Scientist: The site on RecX, a regulatory protein from Vibrio cholerae, sets greasy leucines among positively charged arginines and lysines. How does a nanobody accommodate both kinds of chemistry?

The target sequence is: MSFDLATCRQSALQLLSRRDHSEYELHQKLALKGHPTEVIDEVVKYVLELGYLSDARYAASQARQIVHKGYGEQRLRQQLKEKRVAEEVIEQALAEQTIDWFELAKEVAHKKFKSGISHERSQYAKQVRYLQYRGFNFEQIRYALQASESDE

The starting nanobody is: EVQLVESGGRLVRTGGSLRLSCAASGSLSSFDSMGWFRQAPGKEREVVALINIARGRTWHADFVKGRFTISRDNAKNTVYLQMNSLKPEDTAVYYCAALSSIDQEIYWGQGTQVTVSS

Structure prediction before any mutation:
């Protein structure tokens, strides 16, 4: 049972040393470790002031990770919302990253469907479902699956 | 991979009682802590009760103190929430959560709906 400021601060720094967190996520983990809310609030303020905690940096980090894993914009937005990142922070992070989600969908499709994009009805539906699962919207999927007509 | 499955949520009358269960896919000893959270429509998810797994110590939010009790059964890898004297304000989706001692990540169940009618 951890009730003092020093112990909570130590827990927070350990968590942040592993990876960036959102404010909400860090607060949840410290609460689960049994720290009182008023102590957590103080520690979150402390790590914010030191620059160790930033929703903007968390969002940017998650965007890079999502792209690396070949997931789409809808998946990223859902994950950031679940971590209570504010909408304006999400939009700013996406604008700063300059991600071409259309080209990413195309790359993901090419990797998955190595023998080529099929326009046969049943296979096309499977391709669409796969890219929807990865978090691409239907415009991005349509672009990705039109590879035979476009090379952008 | 850690899986948590809640059960026991249902419709109950004001003043009634209900017991929620959260079954973990593995030994509870792999967690630092477990707990129950709830989320009512349009509200923030809030912590209801926690249990430190190694020490067995519990904590309950003030708004449920004296009415709800968290407990565990290590043999069944299950954590419980006994809910007594239920109020309409307790209506929410209740989530089980666990903090892994191994990777320090939070794992969530899918939630179970509790509805308290007047």
């Amino acid at each position: 049972m951890s009730f003092d400021l020093a112990t909570c601060r130590q827990s927070a720094l350990q968590l942040l040393s592993r990876r960036d967190h959102s404010e909400y996520e860090l607060h949840q983990k410290l609460a689960l470790k049994g720290h009182p809310t008023e102590v957590i609030d103080e520690v979150v303020k402390y790590v914010l002031e030191l620059g160790y905690l930033s929703d903007a940096r968390y969002a940017a980090s998650q965007a890079r990770q999502i792209v690396h894993k070949g997931y789409g914009e809808q998946r990223l937005r859902q994950q950031l919302k679940e971590k209570r990142v504010a909408e304006e922070v999400i939009e700013q992070a996406l604008a700063e990253q300059t991600i071409d989600w259309f080209e990413l969908a195309k790359e993901v499709a090419h990797k998955k469907f190595k023998s080529g994009i099929s326009h046969e009805r049943s296979q096309y539906a499977k391709q669409v479902r796969y890219l929807q699962y990865r978090g691409f919207n239907f415009e991005q999927i349509r672009y990705a699956l039109q590879a035979s007509e476009s090379d952008e | 991979e850690v899986q948590l499955v809640e059960s026991g949520g249902r419709l109950v009358r004001t003043g009634g009682s209900l017991r929620l269960s959260c079954a973990a896919s593995g030994s509870l000893s792999s967690f630092d802590s477990m707990g129950w959270f709830r989320q009512a429509p349009g509200k923030e998810r809030e912590v209801v009760a926690l249990i430190n797994i190694a020490r067995g110590r519990t904590w309950h939010a003030d708004f449920v103190k004296g009415r709800f009790t968290i407990s565990r059964d290590n043999a069944k890898n299950t954590v419980y929430l006994q809910m007594n004297s239920l109020k309409p304000e307790d209506t929410a989706v209740y989530y089980c959560a666990a903090l892994s001692s191994i990777d320090q990540e939070i794992y969530w169940g899918q939630g179970t709906q509790v509805t308290v009618s007047s």

Colleague: We can compare each mutant with the working design, the best one so far. All structures and binding outcomes here are predictions, with no measurements behind them. Numbering runs sequentially along each chain, without an antibody scheme.

Scientist: Would changing the binder's Gln104 to Glu and Glu105 to Gln compromise its hold?

Colleague: Yes, the predicted hold weakens. In CDR3, Glu104 gains a salt bridge to target Arg18 but loses packing on Leu15 and a hydrogen bond to Lys33. Neutral Gln105 gives up salt bridges to target Arg19 and Lys29. Net charge is unchanged, so placement seems to matter.

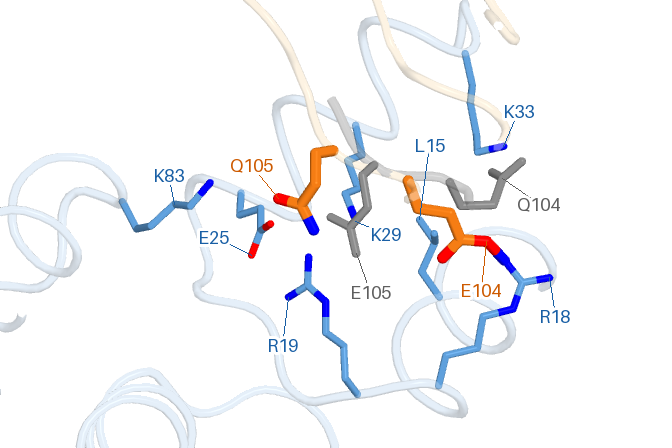
Gln104 to Glu and Glu105 to Gln, with old side chains gray, new ones orange, and target residues including Arg18, Arg19 and Lys29 blue. In every panel, a dashed line is a polar contact in that particular model; the text goes by what most predictions agree on, which may be fewer bonds.

Scientist: True or false: Ser33 to His with Ala97 to Tyr changes binding very little.

Colleague: False; predicted binding deteriorates sharply. Binder Ser33 normally hydrogen-bonds to the backbone of target Leu32, which Ala97 just brushes. Larger rings may not fit there, but the mutant cannot be placed reliably, so its contacts are unknown.

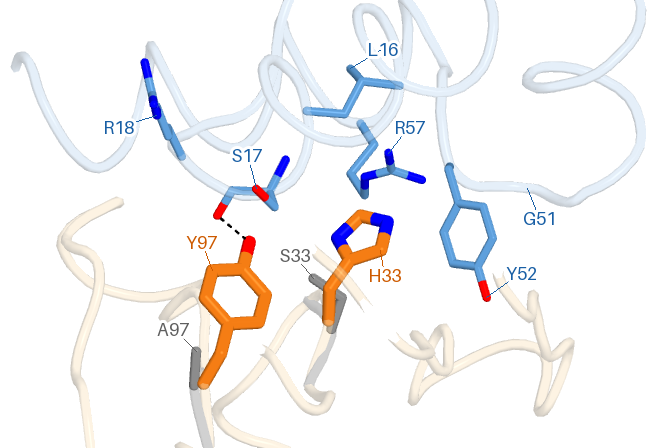
Ser33 to His and Ala97 to Tyr, with the old binder overlaid on the new pose near target Leu16, Arg18 and Tyr52.

Scientist: If the binder carried Asp32 to Glu and Gln104 to Gly, would it bind more strongly?

Colleague: Yes, it is predicted to, and this becomes the working design. Glu32 in CDR1 keeps the salt bridge to target Lys33. Gly104 retains the backbone hydrogen bond to target Lys29 but loses glutamine's other contacts. The longer acid might reach Lys33 more comfortably, though the contacts do not explain the gain.

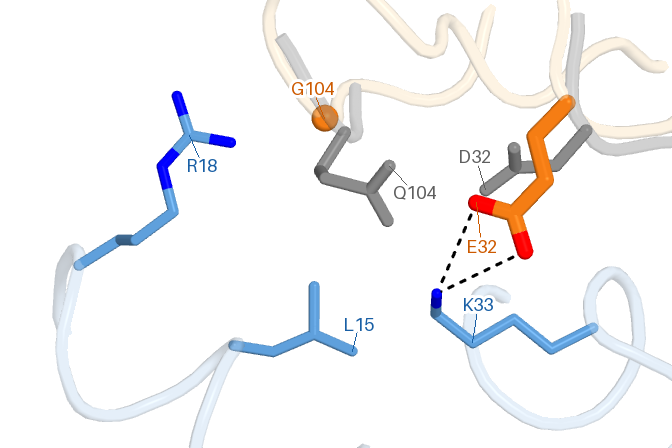
Asp32 to Glu and Gln104 to Gly, with target Leu15, Arg18 and Lys33.

Scientist: Is Asp103 to Tyr with Glu105 to Trp a gain or a loss, in your view?

Colleague: Seemingly a large loss in predicted binding. In the working design, Asp103 makes a backbone hydrogen bond with target Arg18, and Glu105 pairs with Arg19 and Lys29. The mutant has no dependable pose, perhaps because two bulky aromatics replace acids beside a positive patch.

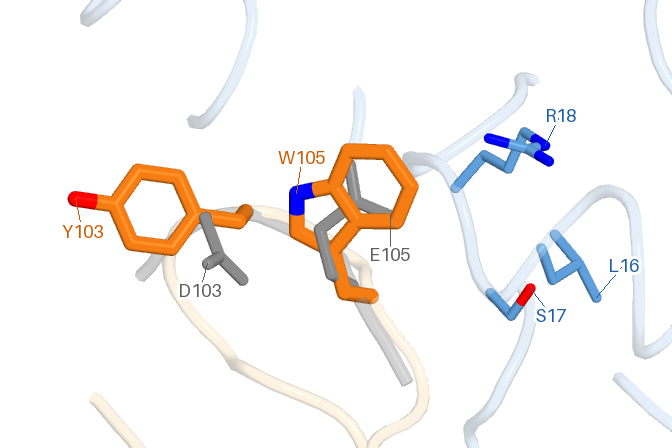
Asp103 to Tyr and Glu105 to Trp, with the old binder overlaid on the new pose near target Leu16, Ser17 and Arg18.

Scientist: Can a mutant with Ser100 to Asp and Gly104 to Gln out-bind the working design?

Colleague: Yes, by prediction it can, and both mutations carry forward. Gln104 again lies against target Leu15 and Arg18 and hydrogen-bonds to Lys33. Position 100 makes no lasting contact either way, although an acid may suit this positive site. Elsewhere, binder Glu44 gains a salt bridge to target Arg84, and binder Ile102 a backbone hydrogen bond to Arg18. Neither mutation can take sole credit.

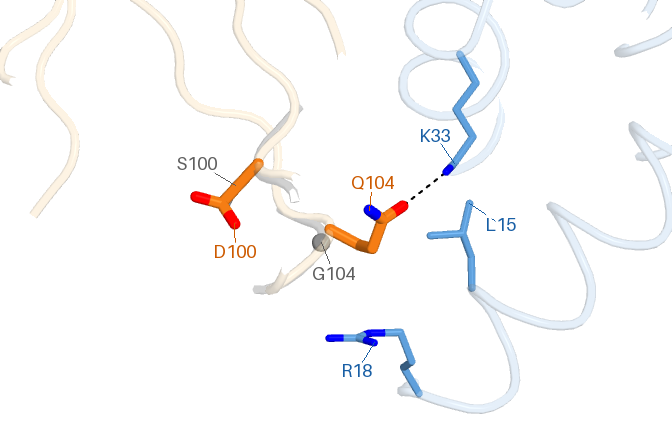
Ser100 to Asp and Gly104 to Gln, with target Leu15, Arg18 and Lys33.

Scientist: Would Arg57 to Met with Asp103 to Tyr loosen the binder's grip?

Colleague: Yes, a looser grip is expected. Position 57 in CDR2 only grazes target Met1 with either side chain. Tyr103 loses the backbone hydrogen bond to target Arg18. Binder Leu50 gains contact with Met1, but Gln104 and Trp108 stop packing against target Arg18 and Gln28, respectively, suggesting that CDR3 shifts.

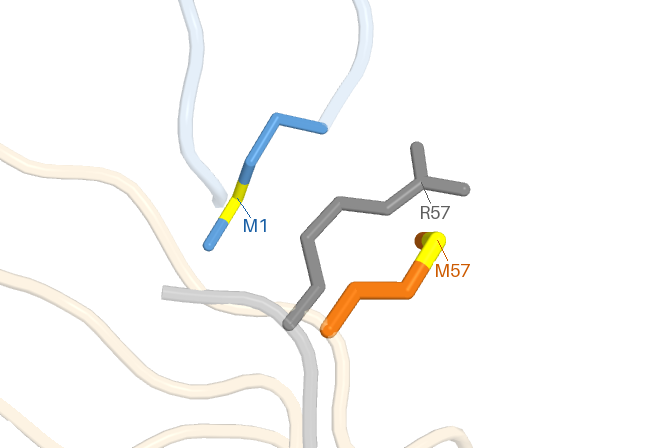
Arg57 to Met, with target Met1.

Scientist: True or false: Glu32 to Trp with Gln104 to Asp makes little difference.

Colleague: False; computed binding is far worse. Trp32 forfeits the salt bridge to target Lys33. Asp104 forms salt bridges with target Arg18 and Lys33, yet no longer packs against Arg18. Target Arg84 also loses its partner, binder Glu44, and has the like-charged binder Arg45 nearby. The new charge pairs apparently cannot cover these costs.

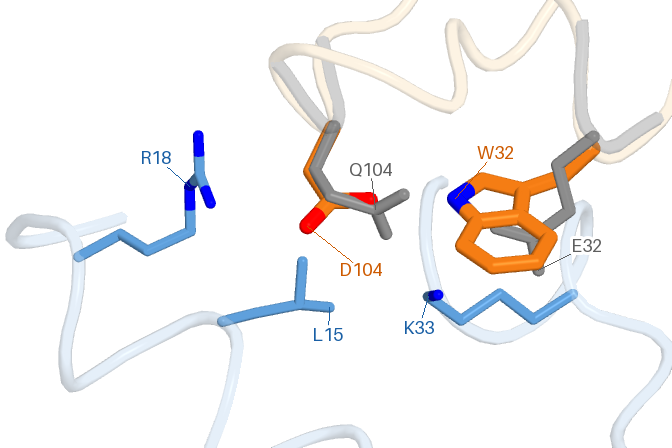
Glu32 to Trp and Gln104 to Asp, with target Leu15, Arg18 and Lys33.

Scientist: With Arg57 to Trp and Glu105 to Tyr, would binding get stronger?

Colleague: No, it is predicted to weaken greatly. Binder Arg57 has little contact to lose, whereas tyrosine lacks the charge that pairs Glu105 with target Arg19 and Lys29. That is a plausible cause, but there is no trustworthy pose to check it against.

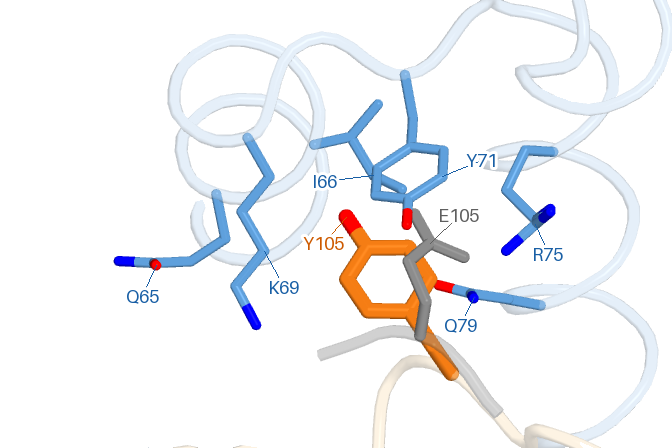
Glu105 to Tyr, with the old binder overlaid on the new pose near target Lys69, Tyr71 and Arg75.

Scientist: Do you read Met34 to Val with Asn52 to Phe as a gain or a loss?

Colleague: A predicted gain, and both join the working design. Asn52 in CDR2 has no stable contact, while Phe52 rests against target Met1, Lys33 and Gly34. Its ring plausibly suits methionine and the hydrocarbon stretch of lysine. Framework Phe37 also reaches target Ala31. Binder position 34 makes no consistent contact before or after, but could contribute indirectly.

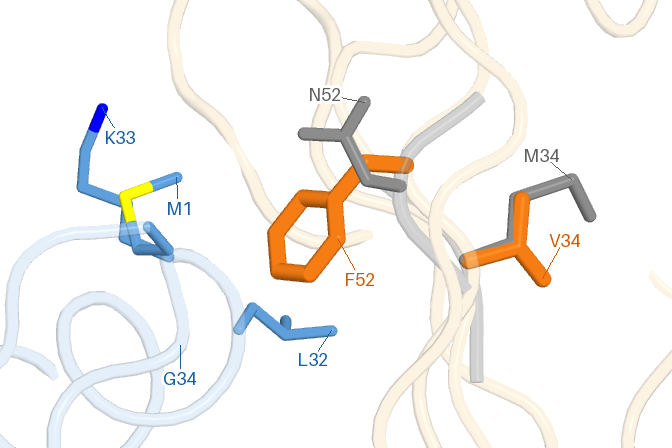
Met34 to Val and Asn52 to Phe, with target Met1, Leu32, Lys33 and Gly34.

Scientist: Can Arg57 to Lys with Glu105 to Asp beat that design?

Colleague: No, its modelled binding falls short. Binder Arg57 now packs against target Met1, which lysine hardly reaches. Asp105 keeps both salt bridges, but binder Gln104 loses packing on target Arg18, as does Phe52 on target Gly34. Both charges are preserved, so length and shape probably count too.

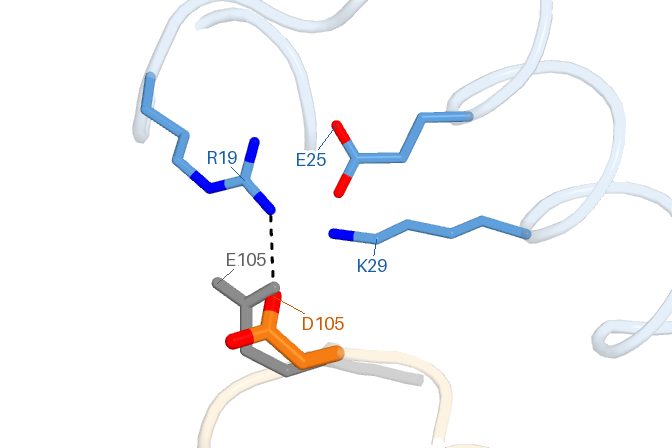
Glu105 to Asp, with target Arg19, Glu25 and Lys29.

Scientist: Would Phe52 to Ser with Gln104 to Glu compromise the hold?

Colleague: Yes, severely, according to the prediction. Small, polar Ser52 keeps only a faint touch on target Met1, and binder Phe37 loses target Ala31. Glu104 trades packing on target Arg18 for salt bridges to Arg18 and Lys33. Again, extra charge pairs seem unable to offset what is lost.

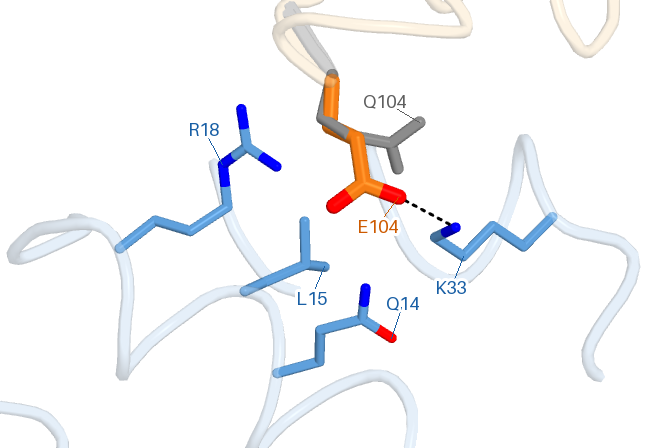
Gln104 to Glu, with target Gln14, Leu15, Arg18 and Lys33.

Scientist: True or false: Gly35 to Leu with Trp59 to Tyr leaves binding much the same.

Colleague: False; predicted binding drops steeply. Both add contacts where there are hardly any: Leu35 with target Ala31 and Leu32, and Tyr59 with target Met1 and Phe3. However, binder Phe37 loses both Ala31 and Leu32, and Phe52 loses target Gly34. The new leucine may crowd out a better-fitting ring.

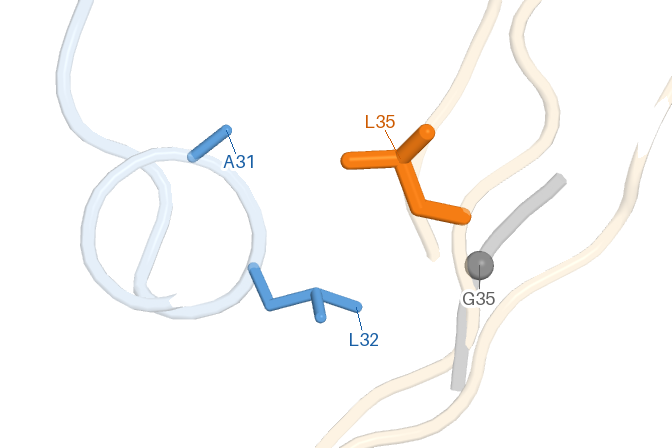
Gly35 to Leu, with target Ala31 and Leu32.

Scientist: If the binder carried Arg57 to Val and Ile106 to Leu, would binding strengthen?

Colleague: No, it is expected to weaken slightly. Leu106 covers target Gln28, Lys29 and Leu32 as isoleucine does, which may limit the cost. Val57 loses target Met1, and binder Phe52 and Ala97 lose their packing on target Gly34 and Leu32, respectively, although binder Leu99 picks up Lys29.

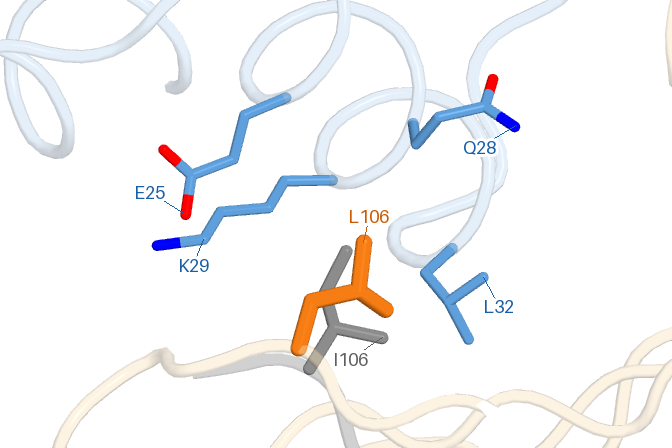
Ile106 to Leu, with target Glu25, Gln28, Lys29 and Leu32.

Scientist: Is Glu32 to Lys with Glu105 to Trp a gain or a loss?

Colleague: A large predicted loss. Lys32 puts a positive charge beside target Lys33, where the working design has a salt bridge. Trp105 leans on target Arg19 but loses the salt bridges to it and Lys29. Binder Asp103 now pairs with Lys33, apparently without making up the difference.

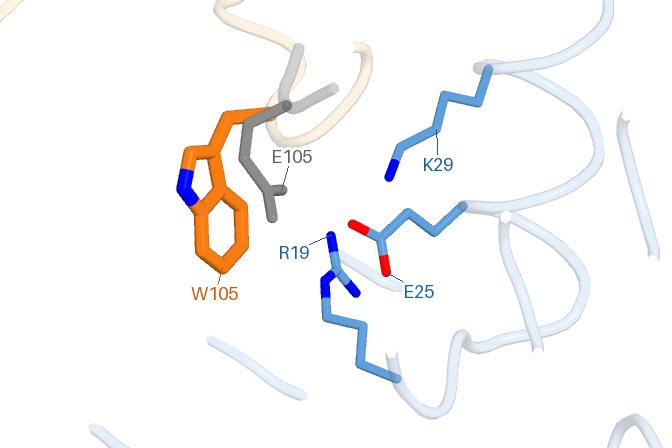
Glu105 to Trp, with target Arg19, Glu25 and Lys29.

Scientist: Which design ranks best overall?

Colleague: The one carrying Asp32 to Glu, Met34 to Val, Asn52 to Phe and Ser100 to Asp. It is predicted to bind far better than the start, with a confidently modelled interface.

Its sequence is: EVQLVESGGRLVRTGGSLRLSCAASGSLSSFESVGWFRQAPGKEREVVALIFIARGRTWHADFVKGRFTISRDNAKNTVYLQMNSLKPEDTAVYYCAALDSIDQEIYWGQGTQVTVSS

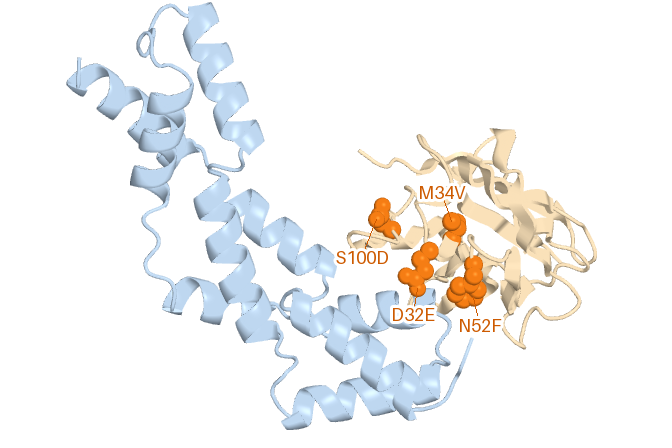
The whole final complex, with the target pale blue, the binder pale orange, and side chains that differ from the start as orange spheres.

Scientist: So what does this target want from a binder?

Colleague: The predictions favor hydrophobic cover for target Leu32, supplied by binder Phe37, Leu50, Ala97, Leu99 and Ile106, with Ser33 bonding to its backbone. Alongside, they favor aromatic Phe52 against target Met1, Lys33 and Gly34, while binder Arg57 meets Met1 and Trp108 meets Gln28.

For the target's positive charges, they favor binder Glu32 facing Lys33 and Glu105 facing Arg19 and Lys29, despite target Glu25 nearby. At binder position 104, neutral glutamine combines packing with hydrogen bonds, though glycine also appears in an improved mutant.

Since the mutations come in pairs, single-position lessons are inferences. Still, the predictions argue against replacing Glu105, putting an acid at 104, removing the acid at 32, placing tyrosine at 103, or adding bulk at 33, 35 and 97, where small residues seem to leave room for target Leu32.